# Nanobody edits against a NIL domain-containing protein

Target, a NIL domain-containing protein from Verrucomicrobiae: MAVKKKTTKKAKKTKPAIKPKSPARAATKERKAARLWLMFPQRLITKPVVWELSKKFPVITNVRQASVTGEIGLVCLELEGLTKDVKKAVSWLERRGVSVEPVEINVIGS

Starting nanobody, numbered sequentially along the chain: QVQLVEYGGGSVQAGGYLRLSCVASGSSSPNFDMGWYRQAPGKERELVASIDIFRDTKYADSVKGRFTISRDNAKNTVYLQMNSLKPEDTAVYYCAAESLRDLDKRYWGQGTQVTVSS

Every structure and binding outcome here is computed, and none has been measured.

## Polar side chains of the binding loops

Q: With the starting design as the template (the best so far), what do p.Asn31Arg in CDR1 and p.Arg55Gly in CDR2 do?

A: Predicted binding is greatly reduced. Binder Asn31 hydrogen-bonds to target Glu94 and the Val100 backbone, while binder Arg55 forms a salt bridge with target Glu104. The variant has no reliable pose, so neither edit can be singled out.

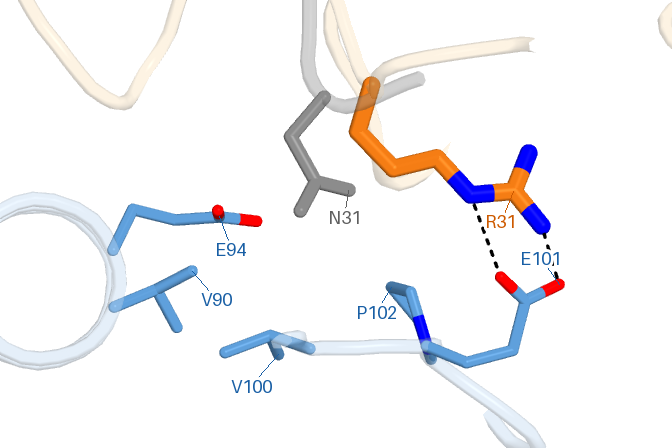
p.Asn31Arg near target Glu94 and Val100, with the old side chain gray, the new one orange and target residues blue. Each close-up shows one of several predicted models, with close polar atoms joined by dashes; the discussion ignores those that don't recur across predictions.

Q: What follows from p.Ser29Asn in CDR1 with p.Asp56Asn in CDR2?

A: A large predicted loss. Binder Ser29 hydrogen-bonds to target Glu94, and binder Asp56 pairs with target Lys32. Lengthening the first and neutralizing the second could each matter, but the variant's placement is uncertain.

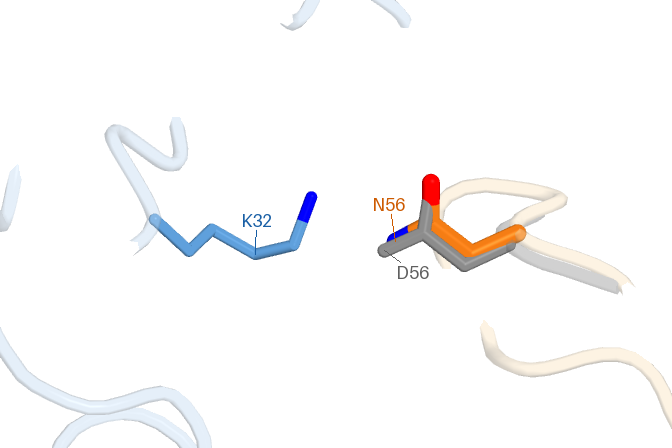
p.Asp56Asn near target Lys32, overlaid on the earlier pose.

Q: How do p.Asp52Glu in CDR2 and p.Arg101Lys in CDR3 fare?

A: Predicted binding is sharply reduced, and no dependable pose emerges. Binder Asp52 forms a salt bridge with target Lys87, and the backbone of binder Arg101 hydrogen-bonds to target Arg95. Both edits preserve charge, so reach or shape probably matters at one site or both.

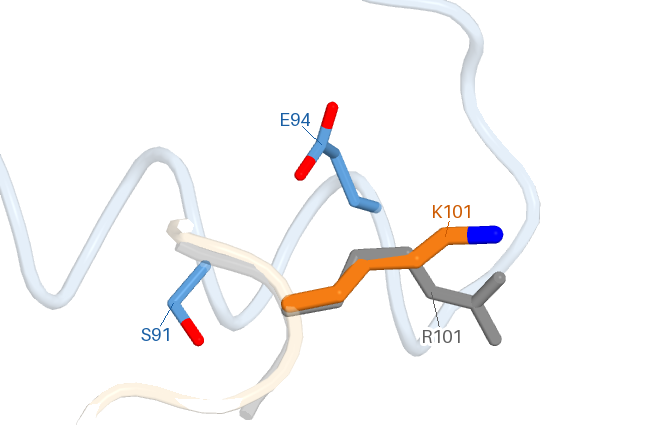
p.Arg101Lys near target Ser91 and Glu94.

Q: What does p.Asn31Arg do alone?

A: It brings a large predicted loss, with no trustworthy pose. The short amide of binder Asn31 links Glu94 in the target's helix to Val100 in a strand, a span arginine probably overshoots.

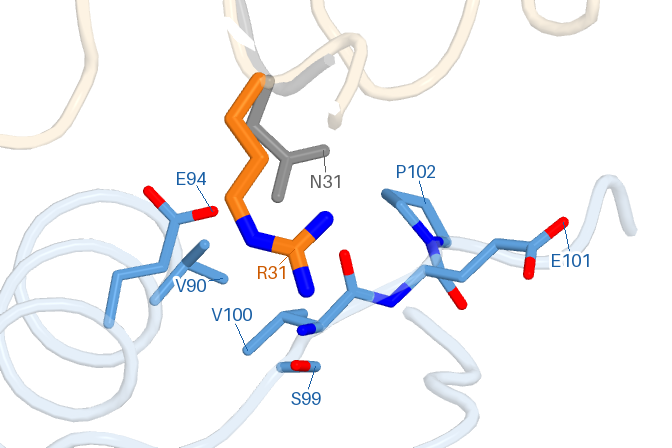
p.Asn31Arg near target Glu94 and Val100, overlaid on the earlier pose.

Q: What about p.Ser29Ile in CDR1 with p.Glu98Gln in CDR3?

A: Predicted binding is much reduced. Isoleucine lacks the hydroxyl that binder Ser29 offers target Glu94, whereas binder Glu98 has no lasting contact to lose. That casts suspicion on position 29, though the variant's pose is unresolved.

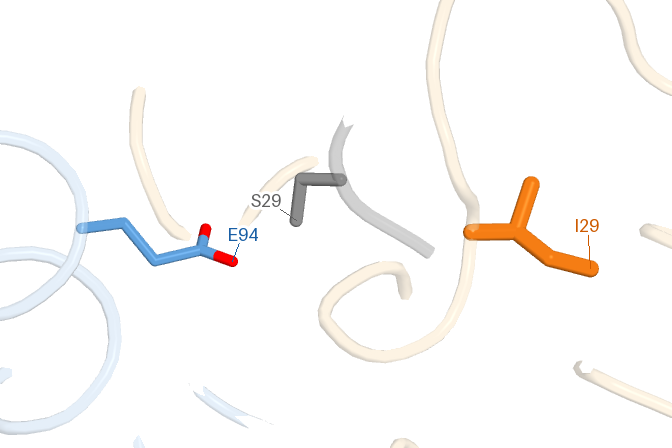
p.Ser29Ile near target Glu94, overlaid on the earlier pose.

## Packing residues and their neighbours

Q: What is the effect of p.Leu100Ile and p.Asp102Trp, both in CDR3?

A: Predicted binding is improved, and this variant becomes the template. In a changed pose, binder residue 100 rests against target Val90 and Ser91 instead of Lys87 and Val90, keeping its backbone hydrogen bond to Ser91. Binder residue 102 exchanges a salt bridge with target Arg95 for packing against it. Closer fit to the helix may explain the gain, but the trial cannot divide the credit.

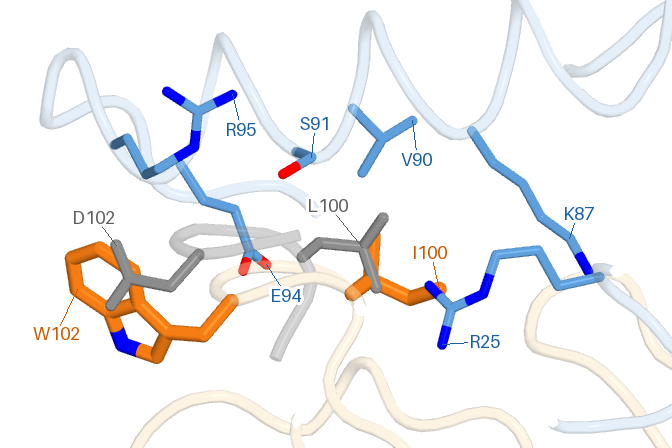
p.Leu100Ile and p.Asp102Trp near target Val90, Ser91 and Arg95.

Q: How does the template respond to p.Phe54Ile in CDR2 and p.Ser99Thr in CDR3?

A: With a large predicted loss and no settled pose. Binder Phe54 nestles among target Lys32, Ala34, Val86, Lys87 and Pro102, while binder Ser99 only grazes target Arg25. Losing the broad ring is the likelier cause, though it is not tested separately.

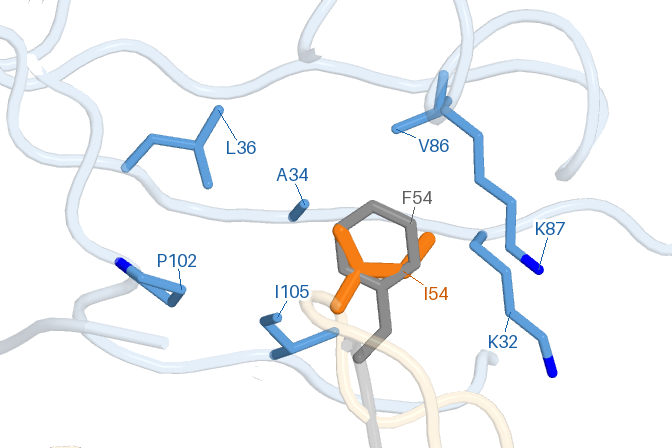
p.Phe54Ile among target Lys32, Ala34, Val86, Lys87 and Pro102.

Q: What does p.Asn31Met do in CDR1?

A: Predicted binding is greatly reduced, and the model cannot place the variant reliably. Methionine presumably cannot replace the hydrogen bonds from binder Asn31 to target Glu94 and the Val100 backbone.

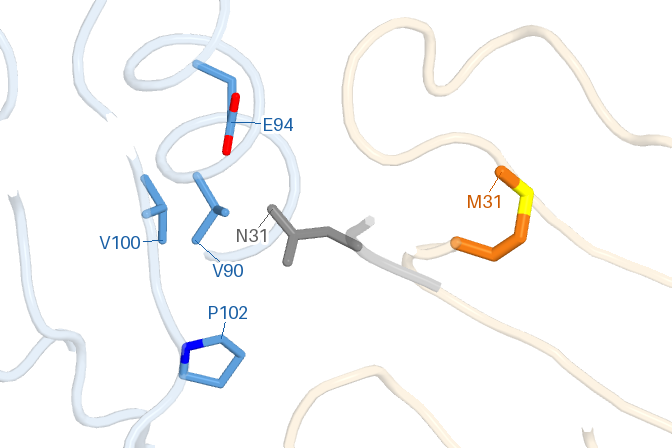
p.Asn31Met near target Glu94 and Val100.

Q: And p.Arg101Tyr in CDR3?

A: The predicted loss is large, leaving the pose uncertain. Binder Arg101 lies against target Glu94 and makes backbone hydrogen bonds to target Ser91 and Arg95. A stiff, neutral ring may suit this acidic neighbour poorly or disturb the loop's backbone.

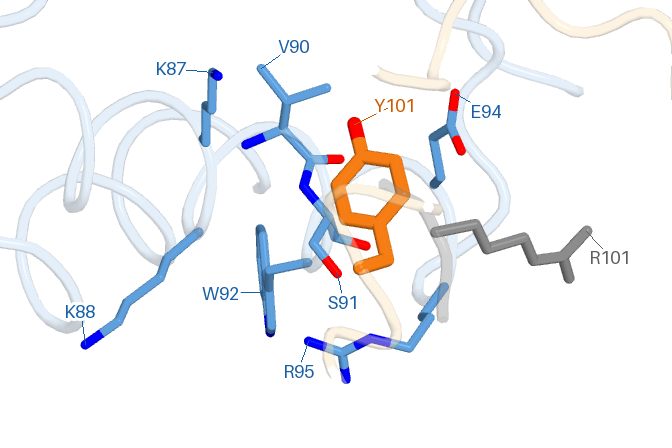
p.Arg101Tyr near target Ser91, Glu94 and Arg95, overlaid on the earlier pose.

Q: What comes of p.Asp52Ile in CDR2?

A: Predicted binding is steeply reduced, with no credible pose. Binder Asp52 both touches target Lys87 and balances its charge. Isoleucine cannot form that salt bridge, which probably explains the loss.

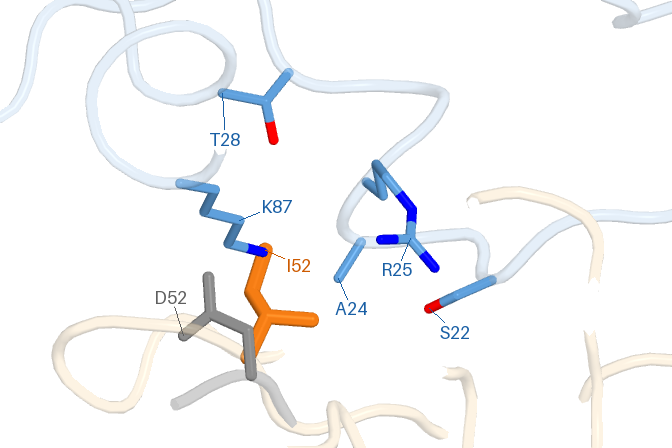
p.Asp52Ile near target Lys87 and Arg25, overlaid on the earlier pose.

## CDR1 and CDR3 along the target helix

Q: What happens with p.Glu98Gln alone?

A: It gives a predicted gain and is carried into the template. Binder Glu98 had come to touch target Ser22 and form a salt bridge with target Arg25. The pose now changes, and Gln98 makes no persistent contact. The contacts do not explain the gain, but that salt bridge appears dispensable.

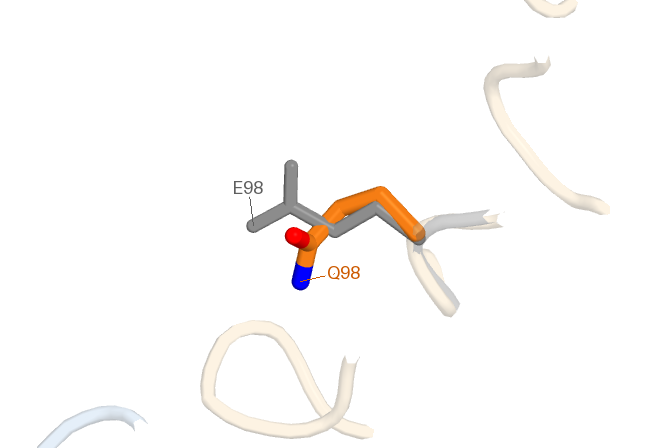
p.Glu98Gln, with the old binder overlaid on the new pose.

Q: How does p.Ser29Met in CDR1 turn out?

A: Predicted binding is much reduced. Binder residue 29 loses its hydrogen bond to target Glu94, and the pose shifts. Binder Asn31 also loses its bond to the target Val100 backbone, and binder Arg101 its backbone bond to Glu94. The small serine seems to steady a wider network.

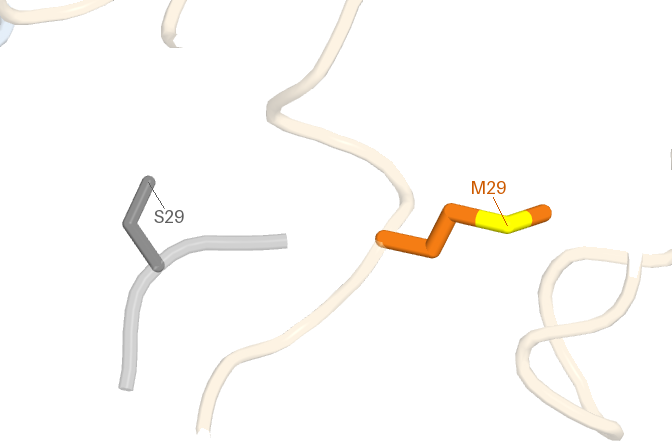
p.Ser29Met, with the old binder overlaid on the new pose.

Q: What does p.Ile100Val do in CDR3?

A: Predicted binding is reduced. Like isoleucine, the binder's valine touches target Val90 and Ser91 and keeps the backbone hydrogen bond to Ser91. The contacts show no cause, though a side chain one carbon smaller may fill the space less well.

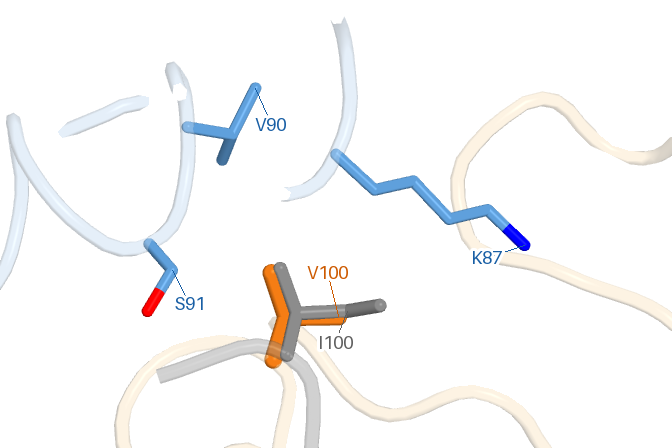
p.Ile100Val near target Lys87, Val90 and Ser91.

Q: What about p.Trp102Asp, which restores the starting residue?

A: Predicted binding is essentially unchanged, and the template keeps tryptophan. Binder Trp102 leans on target Arg95, whereas aspartate only brushes Arg95 and Ser91. The ring seems to add little here, suggesting that p.Leu100Ile contributed more to their joint gain, although the template has since changed.

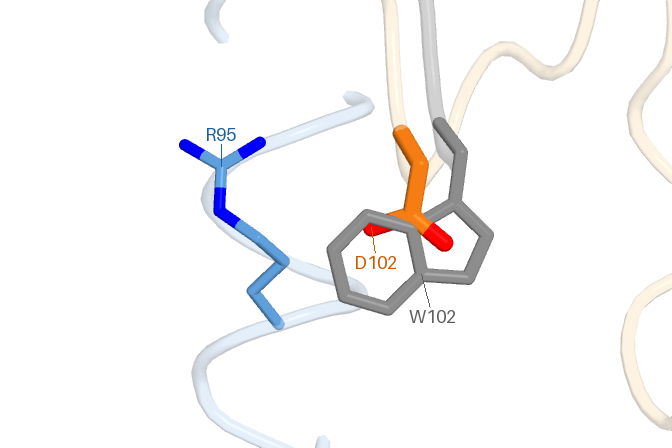
p.Trp102Asp near target Arg95.

## CDR2 and the surroundings of target Glu94

Q: What results from p.Thr57Ile in CDR2 with p.Ser99Phe in CDR3?

A: A large predicted loss, without a reliable pose. Neither original binder residue holds a steady contact with the target, so lost contacts cannot explain it. Added hydrophobic bulk may distort the loops.

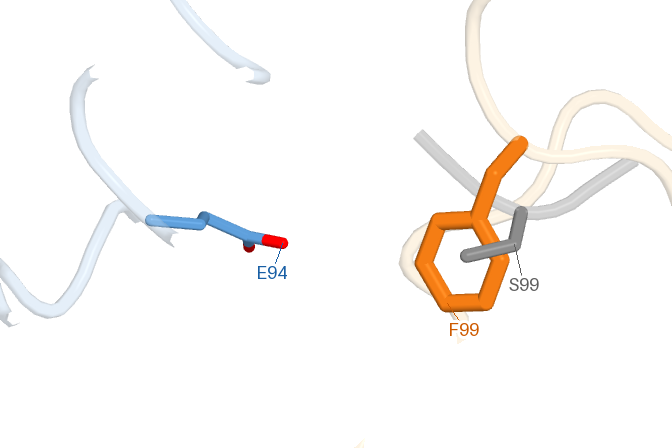
p.Ser99Phe near target Glu94, overlaid on the earlier pose.

Q: How do p.Phe54Asn and p.Asp56Trp fare together in CDR2?

A: Predicted binding is greatly reduced, and the variant's placement is unclear. The binder gives up both the ring lying between target Ala34, Val86 and Pro102 and the acid paired with target Lys32. Either loss could be responsible.

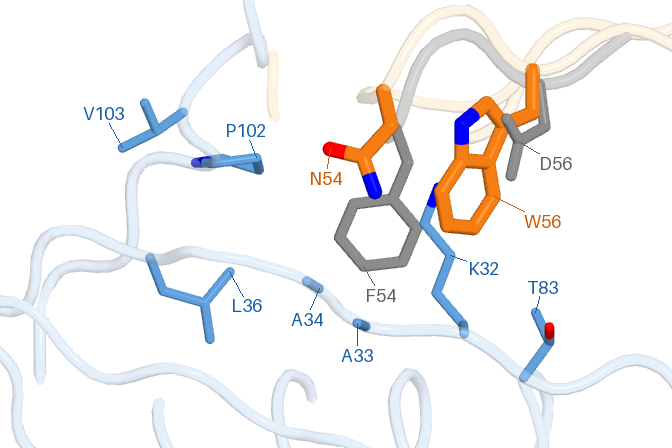
p.Phe54Asn and p.Asp56Trp near target Lys32, Ala34 and Pro102, overlaid on the earlier pose.

Q: What does p.Ser29Leu do in CDR1?

A: The predicted loss is large. As with methionine, the pose shifts, binder residues 29 and 101 lose hydrogen bonds to target Glu94, and binder Asn31 loses its bond to target Val100. Binder Ile100 also stops packing against target Ser91. A hydrophobic side chain appears to be a poor substitute for the hydroxyl.

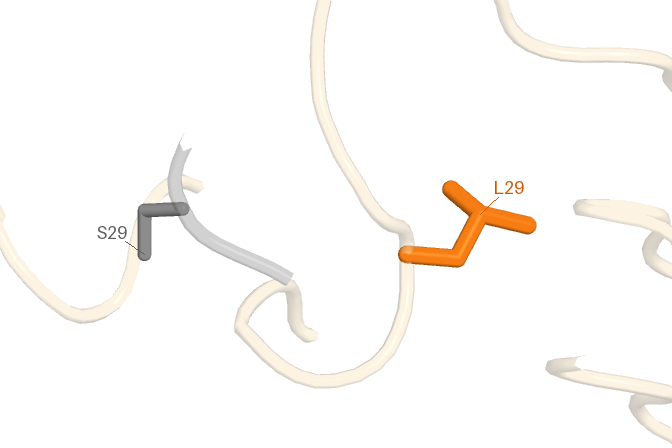
p.Ser29Leu, with the old binder overlaid on the new pose.

Q: How does p.Asn31Arg behave on the current template?

A: Predicted binding is sharply reduced. Binder Arg31 keeps the bond to the target Val100 backbone and gains a salt bridge with target Glu101. However, it gives up its hydrogen bond to target Glu94, as does the backbone of binder Arg101. The new ion pair apparently cannot compensate.

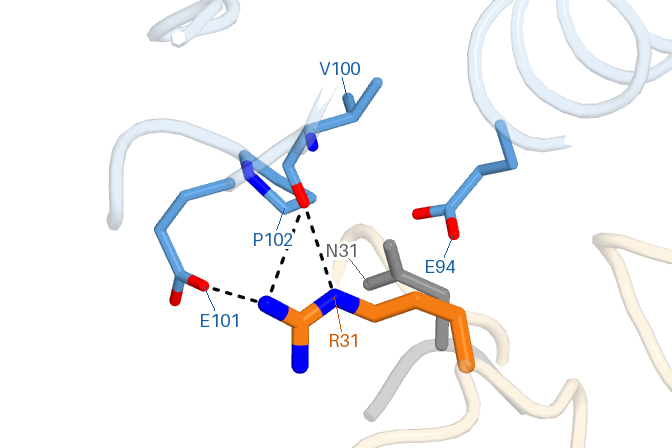
p.Asn31Arg near target Glu94, Val100 and Glu101.

Q: And p.Asn31Arg with p.Arg55Gly on this template?

A: The pair gives a large predicted loss. In a shifted pose, binder Arg31 pairs with target Glu101 but loses both original hydrogen bonds, and binder Gly55 no longer reaches target Glu104. Binder Ser29 and Arg101 lose their bonds to target Glu94 too. Since p.Asn31Arg alone is so costly, the glycine's share is unknown.

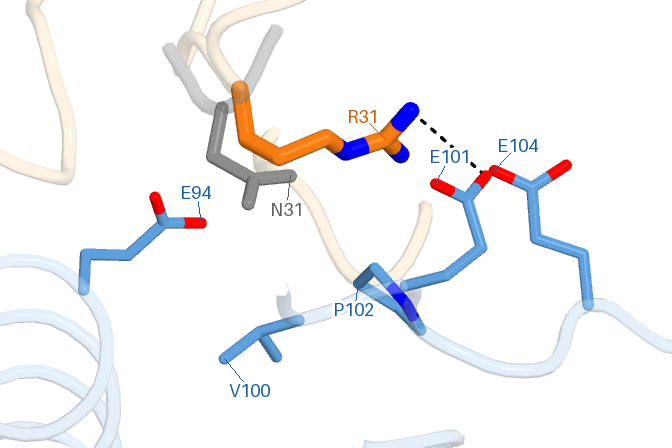
p.Asn31Arg near target Glu94, Val100, Glu101 and Glu104.

## The whole interface

The best design carries p.Glu98Gln, p.Leu100Ile and p.Asp102Trp. It shows a large predicted gain over the start and has a confidently modelled interface.

Final nanobody: QVQLVEYGGGSVQAGGYLRLSCVASGSSSPNFDMGWYRQAPGKERELVASIDIFRDTKYADSVKGRFTISRDNAKNTVYLQMNSLKPEDTAVYYCAAQSIRWLDKRYWGQGTQVTVSS

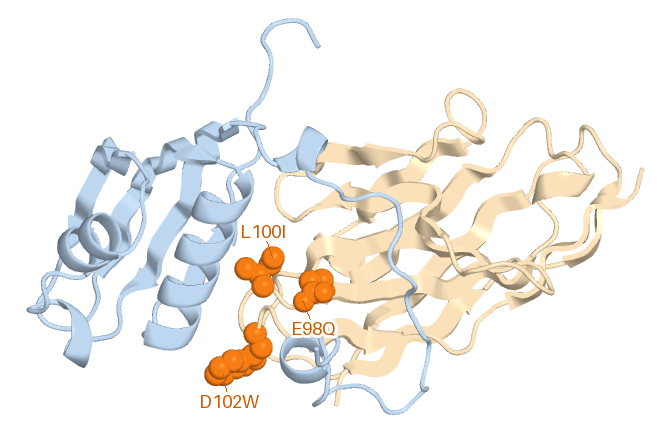
The final complex, with the target pale blue, the binder pale orange and side chains that differ from the start as orange spheres.

Around target Glu94, the predictions favor small polar side chains at binder Ser29 and Asn31, with Asn31 also reaching the target Val100 backbone. Along the helix, they favor binder Ile100 against target Val90 and Ser91, and binder Arg101 against Glu94. Neutral glutamine is preferred to glutamate at binder position 98, while position 102 accepts tryptophan or aspartate.

In CDR2, they favor Asp52 facing target Lys87. The aromatic Phe54 and the salt bridges from binder Arg55 to target Glu104 and binder Asp56 to target Lys32 look worth keeping, although these positions were edited only alongside others. Binder Asp33, Ile53 and Leu103 also make contacts but are untested.

The predictions argue against hydrophobic residues at binder positions 29, 31 and 52, valine at 100, tyrosine at 101, and any new salt bridge that costs the hydrogen bonds to target Glu94.